The target is a PIN domain-containing protein from Cyanophyceae.

Target sequence: MIGILVDADLILDALMNRNRFMGNVDILFDRIHPLIKMYITDIGWQKIYTYASKFQNVKTAQAIIDWLKEKIQVCQVHQSTLQEARLLPIQDFESAVELACASSHNLDAIVTHKDYDFAAAADNFWIWSVTDLKIRINLENQLQKSQIQNSEENFTCQDF

Starting minibinder sequence: NNDRELEAFISILRVIMDFLDYVGRNPDRDEEVVDFMKRQGIGQVDELSRDELRRALAILEDLLRELDPRSPRYEVARALAERVRERLG

Co-folded model of the target and the binder:
């Protein structure tokens, strides 16, 4: 079981880039390995909802958010989470809250394009890019196939 | 690395099809949602090389044979196939 906290800014930035949304976040929604669970903080969801209401395609953004909530769980931020975040050596308070929430829920990593915002915590918590997540999923898939006798695969138009 | 853009297209196509299946289960779907997904797919088609376009067309034609012609998934797959054919000449 690999628990990841998805930085809400990753989703928000993708939604604001209308022509590249799928290319920036496709790995989060393409056939997630069954051992991976994804979370966003309740504060992060509120931020995403608030910005979606300002978009040109509000109905599209809301449909995407509803779809995402079927795939991604909530990581609740409590008062103790906020208190812990204030003690972290992270200047961006929203990032500190995400780290404190991920830590209090015993998650394994944060996935973000803004790894600099978490740099002060990198020695104590895994900070992954989307590319890092893709590599780890691909390595896990290869390990499963090598433990099965036939490692050869010709996946083309499967599972659509 | 001739297949890198095709692999990205296939990944995005899977996600579009999953999302459009979700949309098809909800009676209040909106043309704007379908159009948004067409644009996402077209953006990825426009990154393909000529060899990748031929392979993408084969994938899309197989998909069109299996999909319900009235579904949003069919509508988007058809639009992508049309764009691929335009790019191939």
């Amino acid at each position: 079981m690999i628990g990841i906290l998805v930085d809400a800014d990753l989703i928000l930035d993708a939604l604001m880039n209308r022509n590249r949304f799928m290319g920036n976040v496709d790995i989060l929604f393409d056939r997630i390995h069954p051992l991976i669970k994804m979370y966003i903080t309740d504060i992060g969801w509120q931020k995403i909802y608030t910005y979606a209401s300002k978009f040109q395609n509000v109905k599209t953004a809301q449909a995407i958010i509803d779809w995402l909530k079927e795939k991604i769980q909530v990581c609740q931020v409590h008062q103790s989470t906020l208190q812990e975040a204030r003690l972290l050596p992270i200047q961006d308070f929203e990032s500190a809250v995400e780290l404190a929430c991920a830590s209090s829920h015993n998650l394994d990593a944060i996935v973000t394009h803004k790894d600099y915002d978490f740099a002060a915590a990198a020695d104590n918590f895994w900070i992954w890019s989307v590319t890092d997540l893709k590599i780890r999923i691909n390595l896990e898939n290869q390990l499963q196939k090598s433990q099965i006798q036939n490692s050869e695969e010709n996946f083309t138009c499967q599972d659509f | 690395n001739n297949d890198r853009e095709l692999e990205a297209f296939i990944s995005i196509l899977r996600v579009i099809m999953d999302f459009l299946d979700y949309v098809g289960r909800n009676p209040d779907r909106d043309e704007e949602v379908v159009d948004f997904m067409k644009r996402q797919g077209i953006g990825q088609v426009d990154e393909l090389s000529r060899d990748e376009l031929r392979r993408a067309l084969a994938i899309l034609e197989d998909l069109l044979r299996e999909l319900d012609p009235r579904s949003p998934r069919y509508e988007v797959a058809r639009a992508l196939a049309e764009r691929v054919r335009e790019r191939l000449g």

All structures and binding effects described here are computed predictions, not measurements.

The first mutant swaps the binder's arginine 73 to alanine, in helix 4, and is predicted to impair binding. Arg73 only grazes the target's Phe160, yet with alanine the binder cannot be placed reliably. So light a contact does not explain the loss, and the starting design stays.

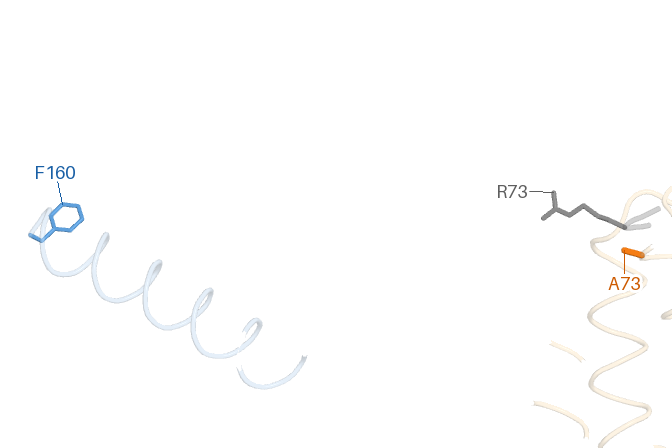
Arginine 73 to alanine beside target Phe160, with the old side chain gray, the new one orange and target residues blue. Throughout, dashed lines are the polar contacts of just the one model drawn; a bond that most other predictions lack is treated as absent in the text.

Swapping methionine 37 to phenylalanine in helix 2 lowers predicted affinity. Met37 rests against the target's Met22, whereas the mutant has no dependable bound arrangement. A rigid ring may fit poorly where a flexible chain can adapt, and methionine is retained.

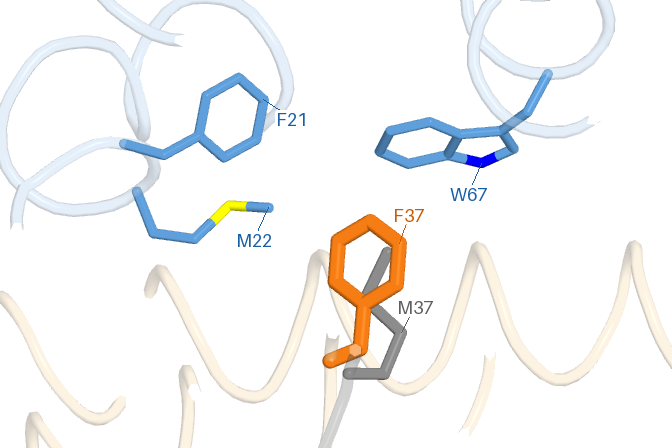
Methionine 37 to phenylalanine, with target Phe21, Met22 and Trp67.

In helix 1, aspartate 18 to valine is predicted to destabilize the complex severely. Asp18 hydrogen-bonds to the target's Trp67 and forms a salt bridge with its Lys71. A valine side chain can do neither, which probably accounts for the lack of a convincing complex. Asp18 stays.

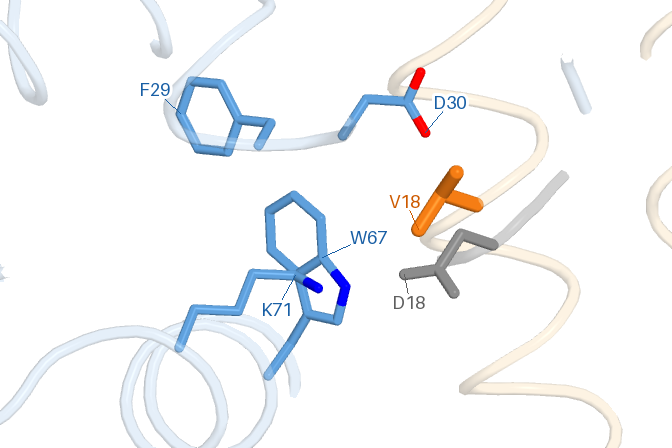
Aspartate 18 to valine, with target Phe29, Asp30, Trp67 and Lys71.

With isoleucine 12 to tyrosine, also in helix 1, predicted affinity rises. Ile12 lies against target Met22 and Asp26, while Tyr12 just brushes Ala14 and Leu15, and the binder shifts position. Binder Arg14 gains a salt bridge to target Asp26 and escapes the like charge of Arg31. Binder Asp18 settles against target Trp67, and binder Gln44 hydrogen-bonds to target Asn17. Although binder Ser11 loses its bond to target Asp30 and binder Leu13 leaves target Phe160, the new seating seems to help more than the ring's own contacts do. This becomes the best design so far.

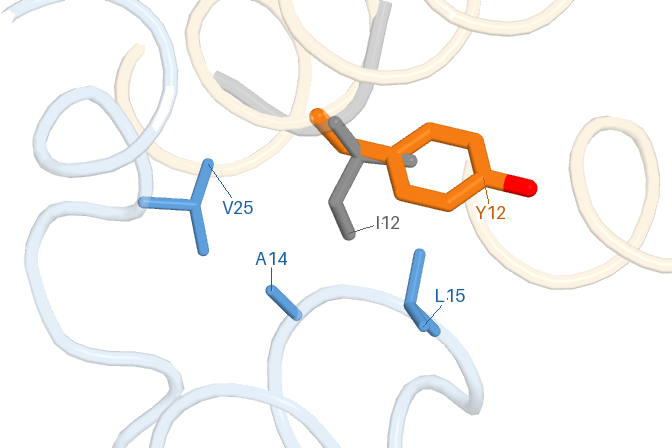
Isoleucine 12 to tyrosine, with the old binder laid onto the new pose near target Ala14, Leu15 and Val25.

The next mutant takes phenylalanine 19 to valine, and predicted affinity falls steeply. From helix 1, Phe19 covers a hydrophobic patch formed by the target's Ala63, Ile64 and Trp67. Valine, probably too short to span it, yields no well-defined complex and is dropped.

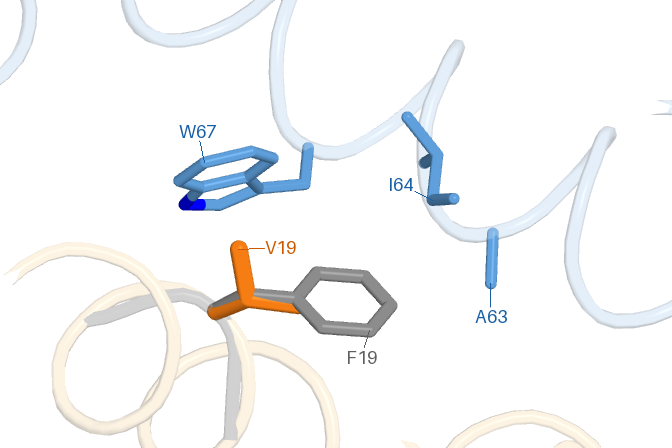
Phenylalanine 19 to valine, overlaid on the earlier pose with target Ala63, Ile64 and Trp67.

Changing tyrosine 12 to methionine is predicted to impair binding. The binder shifts again, bringing its Met12 and Val15 against target Met22. Contacts that arrived with tyrosine disappear: the salt bridge to target Asp26, Asp18's packing against target Trp67 and the hydrogen bond to target Asn17. This supports the idea that Tyr12 acts through the binder's overall placement, and it is kept.

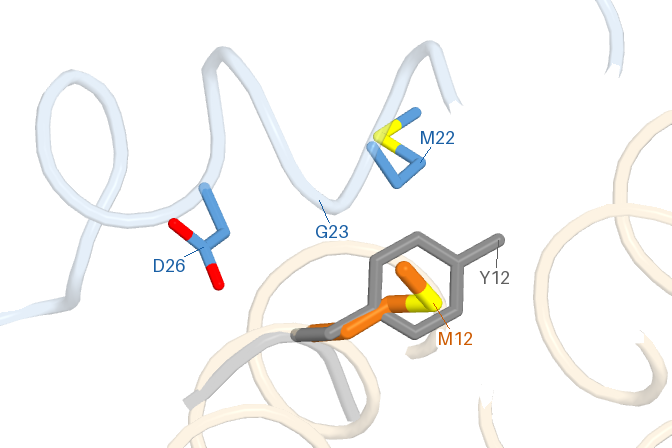
Tyrosine 12 to methionine, with the old binder laid onto the new pose near target Met22, Gly23 and Asp26.

Predicted affinity is lower after swapping arginine 14 to leucine in helix 1. Leucine still touches the target's Asp26 but cannot pair with its charge as arginine does. Binder Arg73 takes over that salt bridge and helix 1 gains some packing, but binder Arg25 and Gln44 lose their links to target Glu70 and Asn17. The gains apparently fall short, so Arg14 remains.

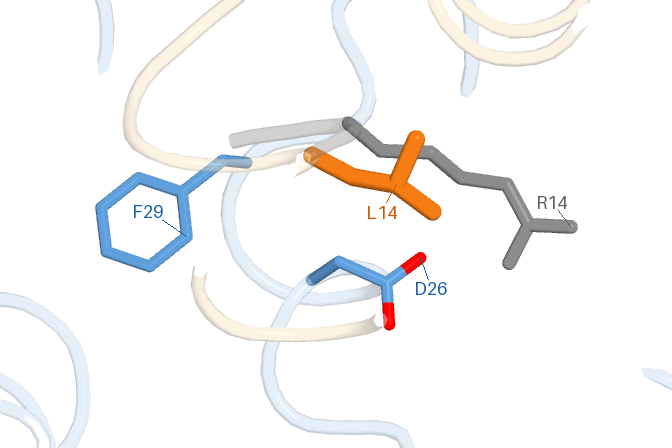
Arginine 14 to leucine, with target Asp26 and Phe29.

A triple mutant combines tyrosine 22 to glycine, arginine 25 to serine and glutamate 32 to aspartate. It is predicted to destabilize the complex greatly. In helix 1, Tyr22 lies across target Asp66, Trp67 and Glu70, and Arg25 pairs with that glutamate. In helix 2, Glu32 makes a backbone hydrogen bond with target Asn57. No trustworthy placement survives the swaps. Losing the ring and the charge could matter, as could glycine's tendency to loosen a helix, but the effects cannot be separated. None is kept.

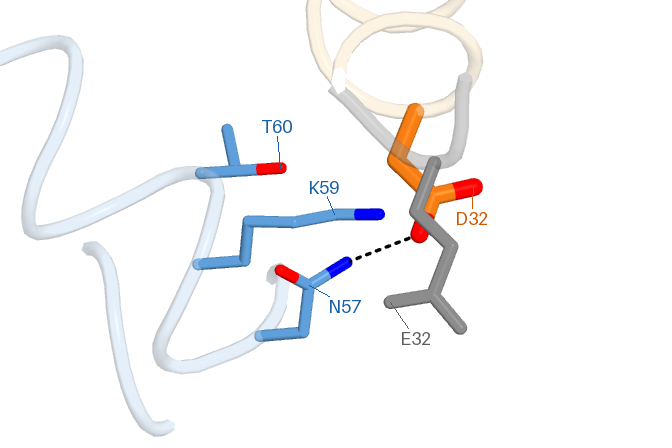
Glutamate 32 to aspartate, with target Asn57, Lys59 and Thr60.

Phenylalanine 36 to glutamine, in helix 2, is predicted to improve binding greatly. Both side chains sit against the target's Thr60, and the new contact is a hydrogen bond from binder Gln40 to target Gln56. A slimmer, polar amide may suit this polar surface and let its neighbour approach, though the contacts only partly explain so large a gain. Gln36 joins Tyr12 in the best design so far.

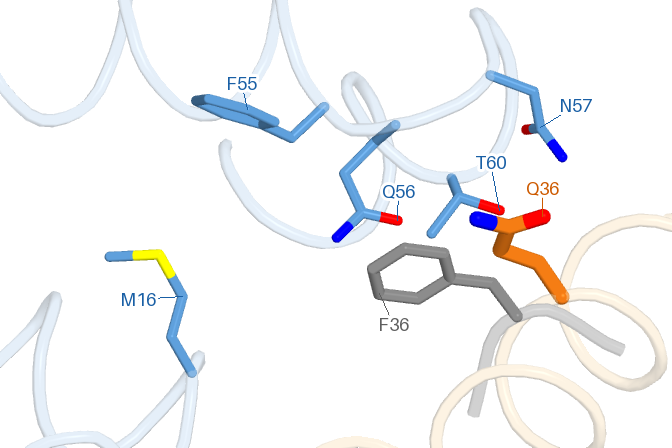
Phenylalanine 36 to glutamine, with target Met16, Phe55, Gln56, Asn57 and Thr60.

When aspartate 18 to glutamate, phenylalanine 19 to histidine and glutamate 47 to valine come together, predicted affinity is far lower. Beforehand, Asp18 engages target Trp67 and Lys71, Phe19 covers the hydrophobic patch, and Glu47 in helix 2 forms a salt bridge with target Arg20. Afterwards the binder's position is uncertain. The longer acid, the more polar ring and the lost charge could each contribute, and all are discarded.

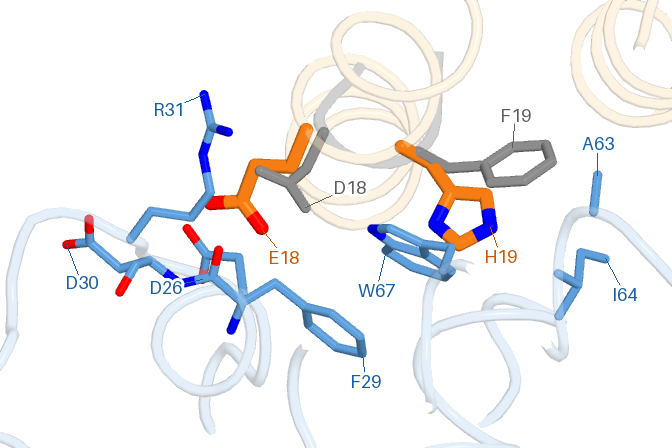
Aspartate 18 to glutamate and phenylalanine 19 to histidine, overlaid on the earlier pose with target residues including Phe29, Ala63, Ile64 and Trp67.

Leucine 63 to methionine, in the binder's helix 3, leaves predicted affinity about the same. Leucine has no lasting contact with the target, while methionine reaches its Phe160, and binder Gln36 adds packing against target Gln56. These extra contacts bring no evident benefit, and leucine stays.

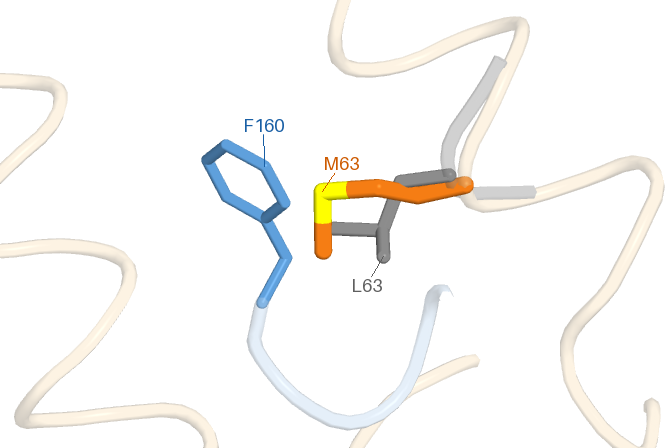
Leucine 63 to methionine, with target Phe160.

Together, tyrosine 12 to phenylalanine, phenylalanine 19 to leucine and aspartate 30 to serine are predicted to impair binding severely. In the best design so far, Tyr12 leans on target Asn17, Phe19 sits on target Ala63, Ile64 and Trp67, and the binder's loop residue Asp30 pairs with target Lys59. The mutant gives up a hydroxyl, an aromatic ring and a charge, has no reliable binding mode and is set aside. Replacing Phe19 again accompanies a large loss, although the other swaps may share the blame.

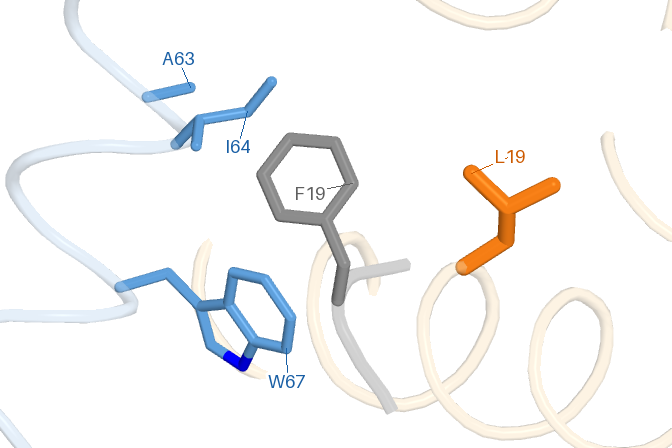
Phenylalanine 19 to leucine, overlaid on the earlier pose with target Ala63, Ile64 and Trp67.

Another mutant carries serine 11 to lysine, valine 15 to isoleucine and arginine 29 to tyrosine, and is predicted to stabilize the complex. In helix 1, Lys11 trades serine's hydrogen bonding with target Asp26 for a bond to Asn24. Ile15 keeps valine's contacts with target Asp26 and Phe29 and also reaches Ala14. Loop position 29 makes no persistent contact before or after. Binder Glu5 and Gln36 gain packing against target Phe21 and Gln56, while binder Arg14 loses packing against target Asp26, and Asp18 its hydrogen bond to target Trp67. Fuller hydrophobic packing at position 15 is a plausible contributor, but no swap is isolated. All three enter the best design so far.

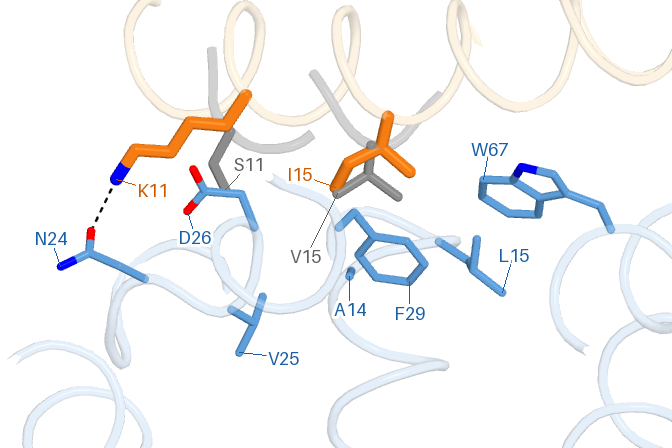
Valine 15 to isoleucine and serine 11 to lysine, with target residues including Ala14, Asn24, Asp26 and Phe29.

On swapping isoleucine 15 to methionine, predicted affinity falls. Methionine keeps target Ala14 and Phe29, leaves Asp26 and extends to Leu15 and Trp67. Binder Asp18 exchanges packing against that tryptophan for a hydrogen bond, and Gln36 bonds to target Gln56. However, binder Glu5 leaves target Phe21, and Gln40 loses its bond to the backbone of target Leu15. The longer chain may disturb a fit that a compact, branched one allows. Ile15 stays.

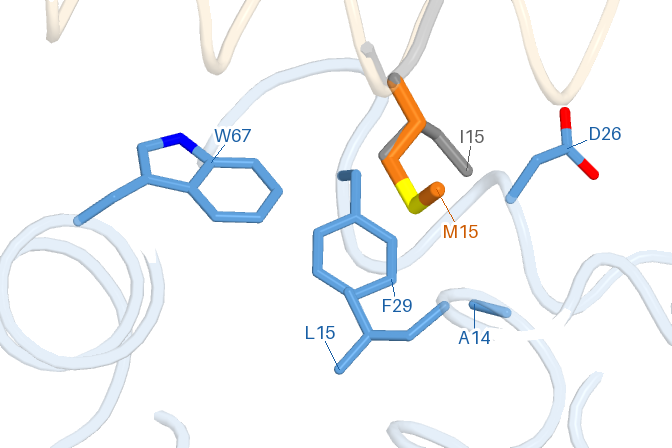
Isoleucine 15 to methionine, with target Ala14, Leu15, Asp26, Phe29 and Trp67.

Near the start of helix 1, arginine 4 to glycine makes little difference to predicted binding. Arg4 rests on the target's Phe21, and with glycine both this contact and that of the neighbouring Glu5 vanish. This edge of the interface appears to contribute little. The swap is not carried forward.

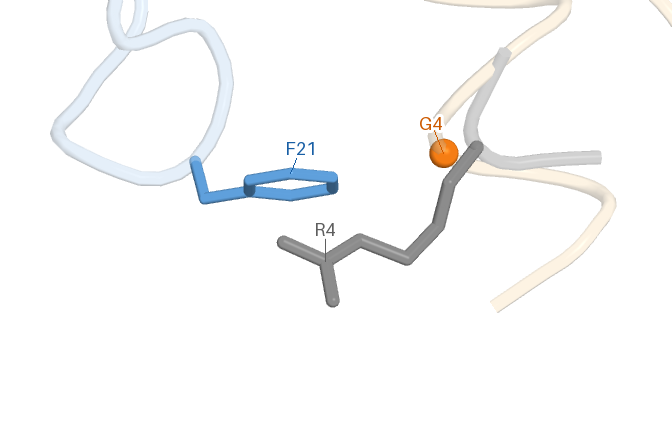
Arginine 4 to glycine, with target Phe21.

Combining isoleucine 16 to methionine, tyrosine 22 to tryptophan and glutamine 36 to serine leaves predicted affinity essentially unchanged. Neither residue at binder position 16 engages the target consistently. Trp22 retains tyrosine's contacts, adds target Ala63 and hydrogen-bonds to Glu70, while Ser36 still touches target Thr60 but no longer Gln56. The swaps may each be neutral, or a gain may cancel a loss. None is adopted.

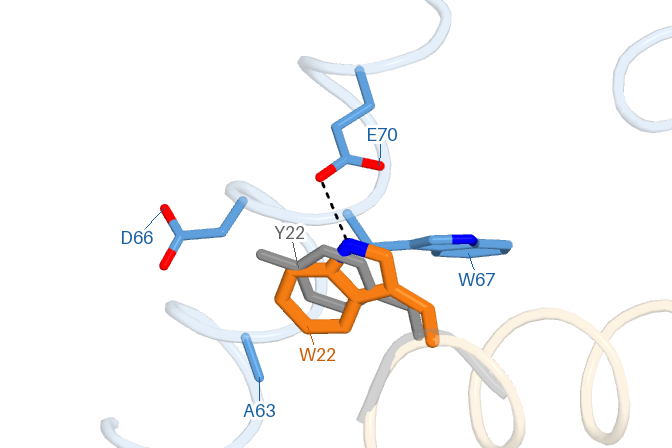
Tyrosine 22 to tryptophan, with target Ala63, Asp66, Trp67 and Glu70.

With arginine 4 to methionine, predicted affinity holds about level. Methionine lies against target Phe21 as arginine does. Binder Asp18 regains its hydrogen bond to target Trp67, while Lys11 loses its own to target Asn24. As with glycine, the charge at position 4 seems dispensable, and the best design so far is unchanged.

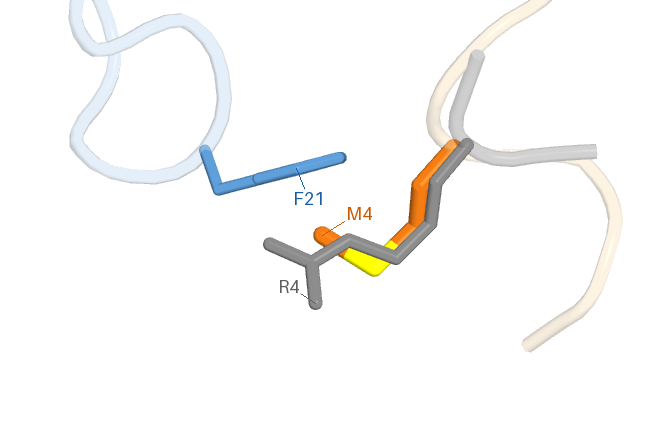
Arginine 4 to methionine, with target Phe21.

Swapping glutamine 36 to glutamate is predicted to destabilize the complex. Glu36 stays on target Thr60 but loses Gln56. Along helix 2, Glu32 leaves target Asn57 and Gln40 loses its bond to the backbone of target Leu15, although binder Asp18 again hydrogen-bonds to target Trp67. Glutamate and glutamine are nearly the same size, so the charge is the likely cause, perhaps because it is costly to shield from water. Gln36 is kept.

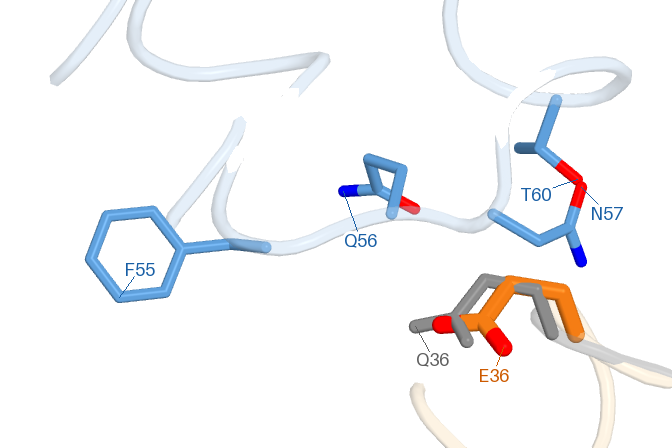
Glutamine 36 to glutamate, with target Phe55, Gln56, Asn57 and Thr60.

The best design overall carries serine 11 to lysine, isoleucine 12 to tyrosine, valine 15 to isoleucine, arginine 29 to tyrosine and phenylalanine 36 to glutamine. Its predicted affinity is far higher than that of the starting design, and its interface is modelled with confidence.

Final sequence: NNDRELEAFIKYLRIIMDFLDYVGRNPDYDEEVVDQMKRQGIGQVDELSRDELRRALAILEDLLRELDPRSPRYEVARALAERVRERLG

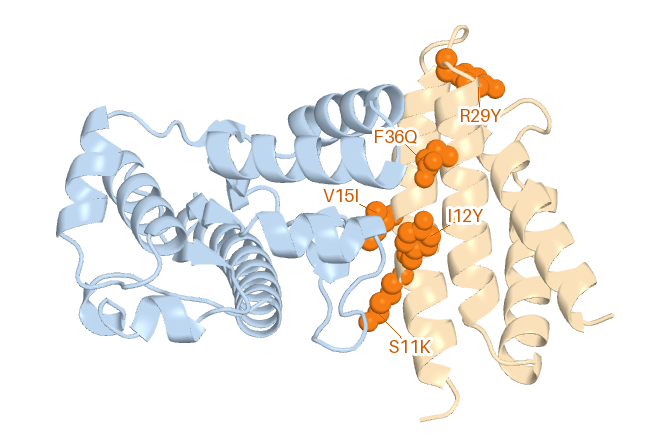
The whole final complex, with the target pale blue, the binder pale orange and the side chains that differ from the start as orange spheres.

Against this target, the predictions favor a binder whose helix 1 covers the surface around target Trp67 with aromatic rings: Phe19 on the hydrophobic patch and tyrosine, or possibly tryptophan, at position 22. Complementary charges surround them, with binder Arg14, Asp18, Arg25 and Asp30 meeting target Asp26, Lys71, Glu70 and Lys59, respectively. Single swaps support Arg14, Asp18 and Phe19, whereas the case for the others rests on contacts and combined swaps.

The predictions also favor tyrosine at binder position 12, apparently for how it seats the binder, and a branched hydrophobic residue at 15, facing target Phe29. On helix 2 they favor an uncharged polar side chain at 36, with glutamine best supported, alongside hydrogen bonds from Gln40 and Gln44. Binder positions 4 and 63 tolerate the swaps tried. Choices to avoid are hydrophobic replacements for Arg14 or Asp18, a small side chain at 19, methionine at 12 or 15, and phenylalanine or glutamate at 36, as well as phenylalanine at 37 and alanine at 73, both tested only in the starting design.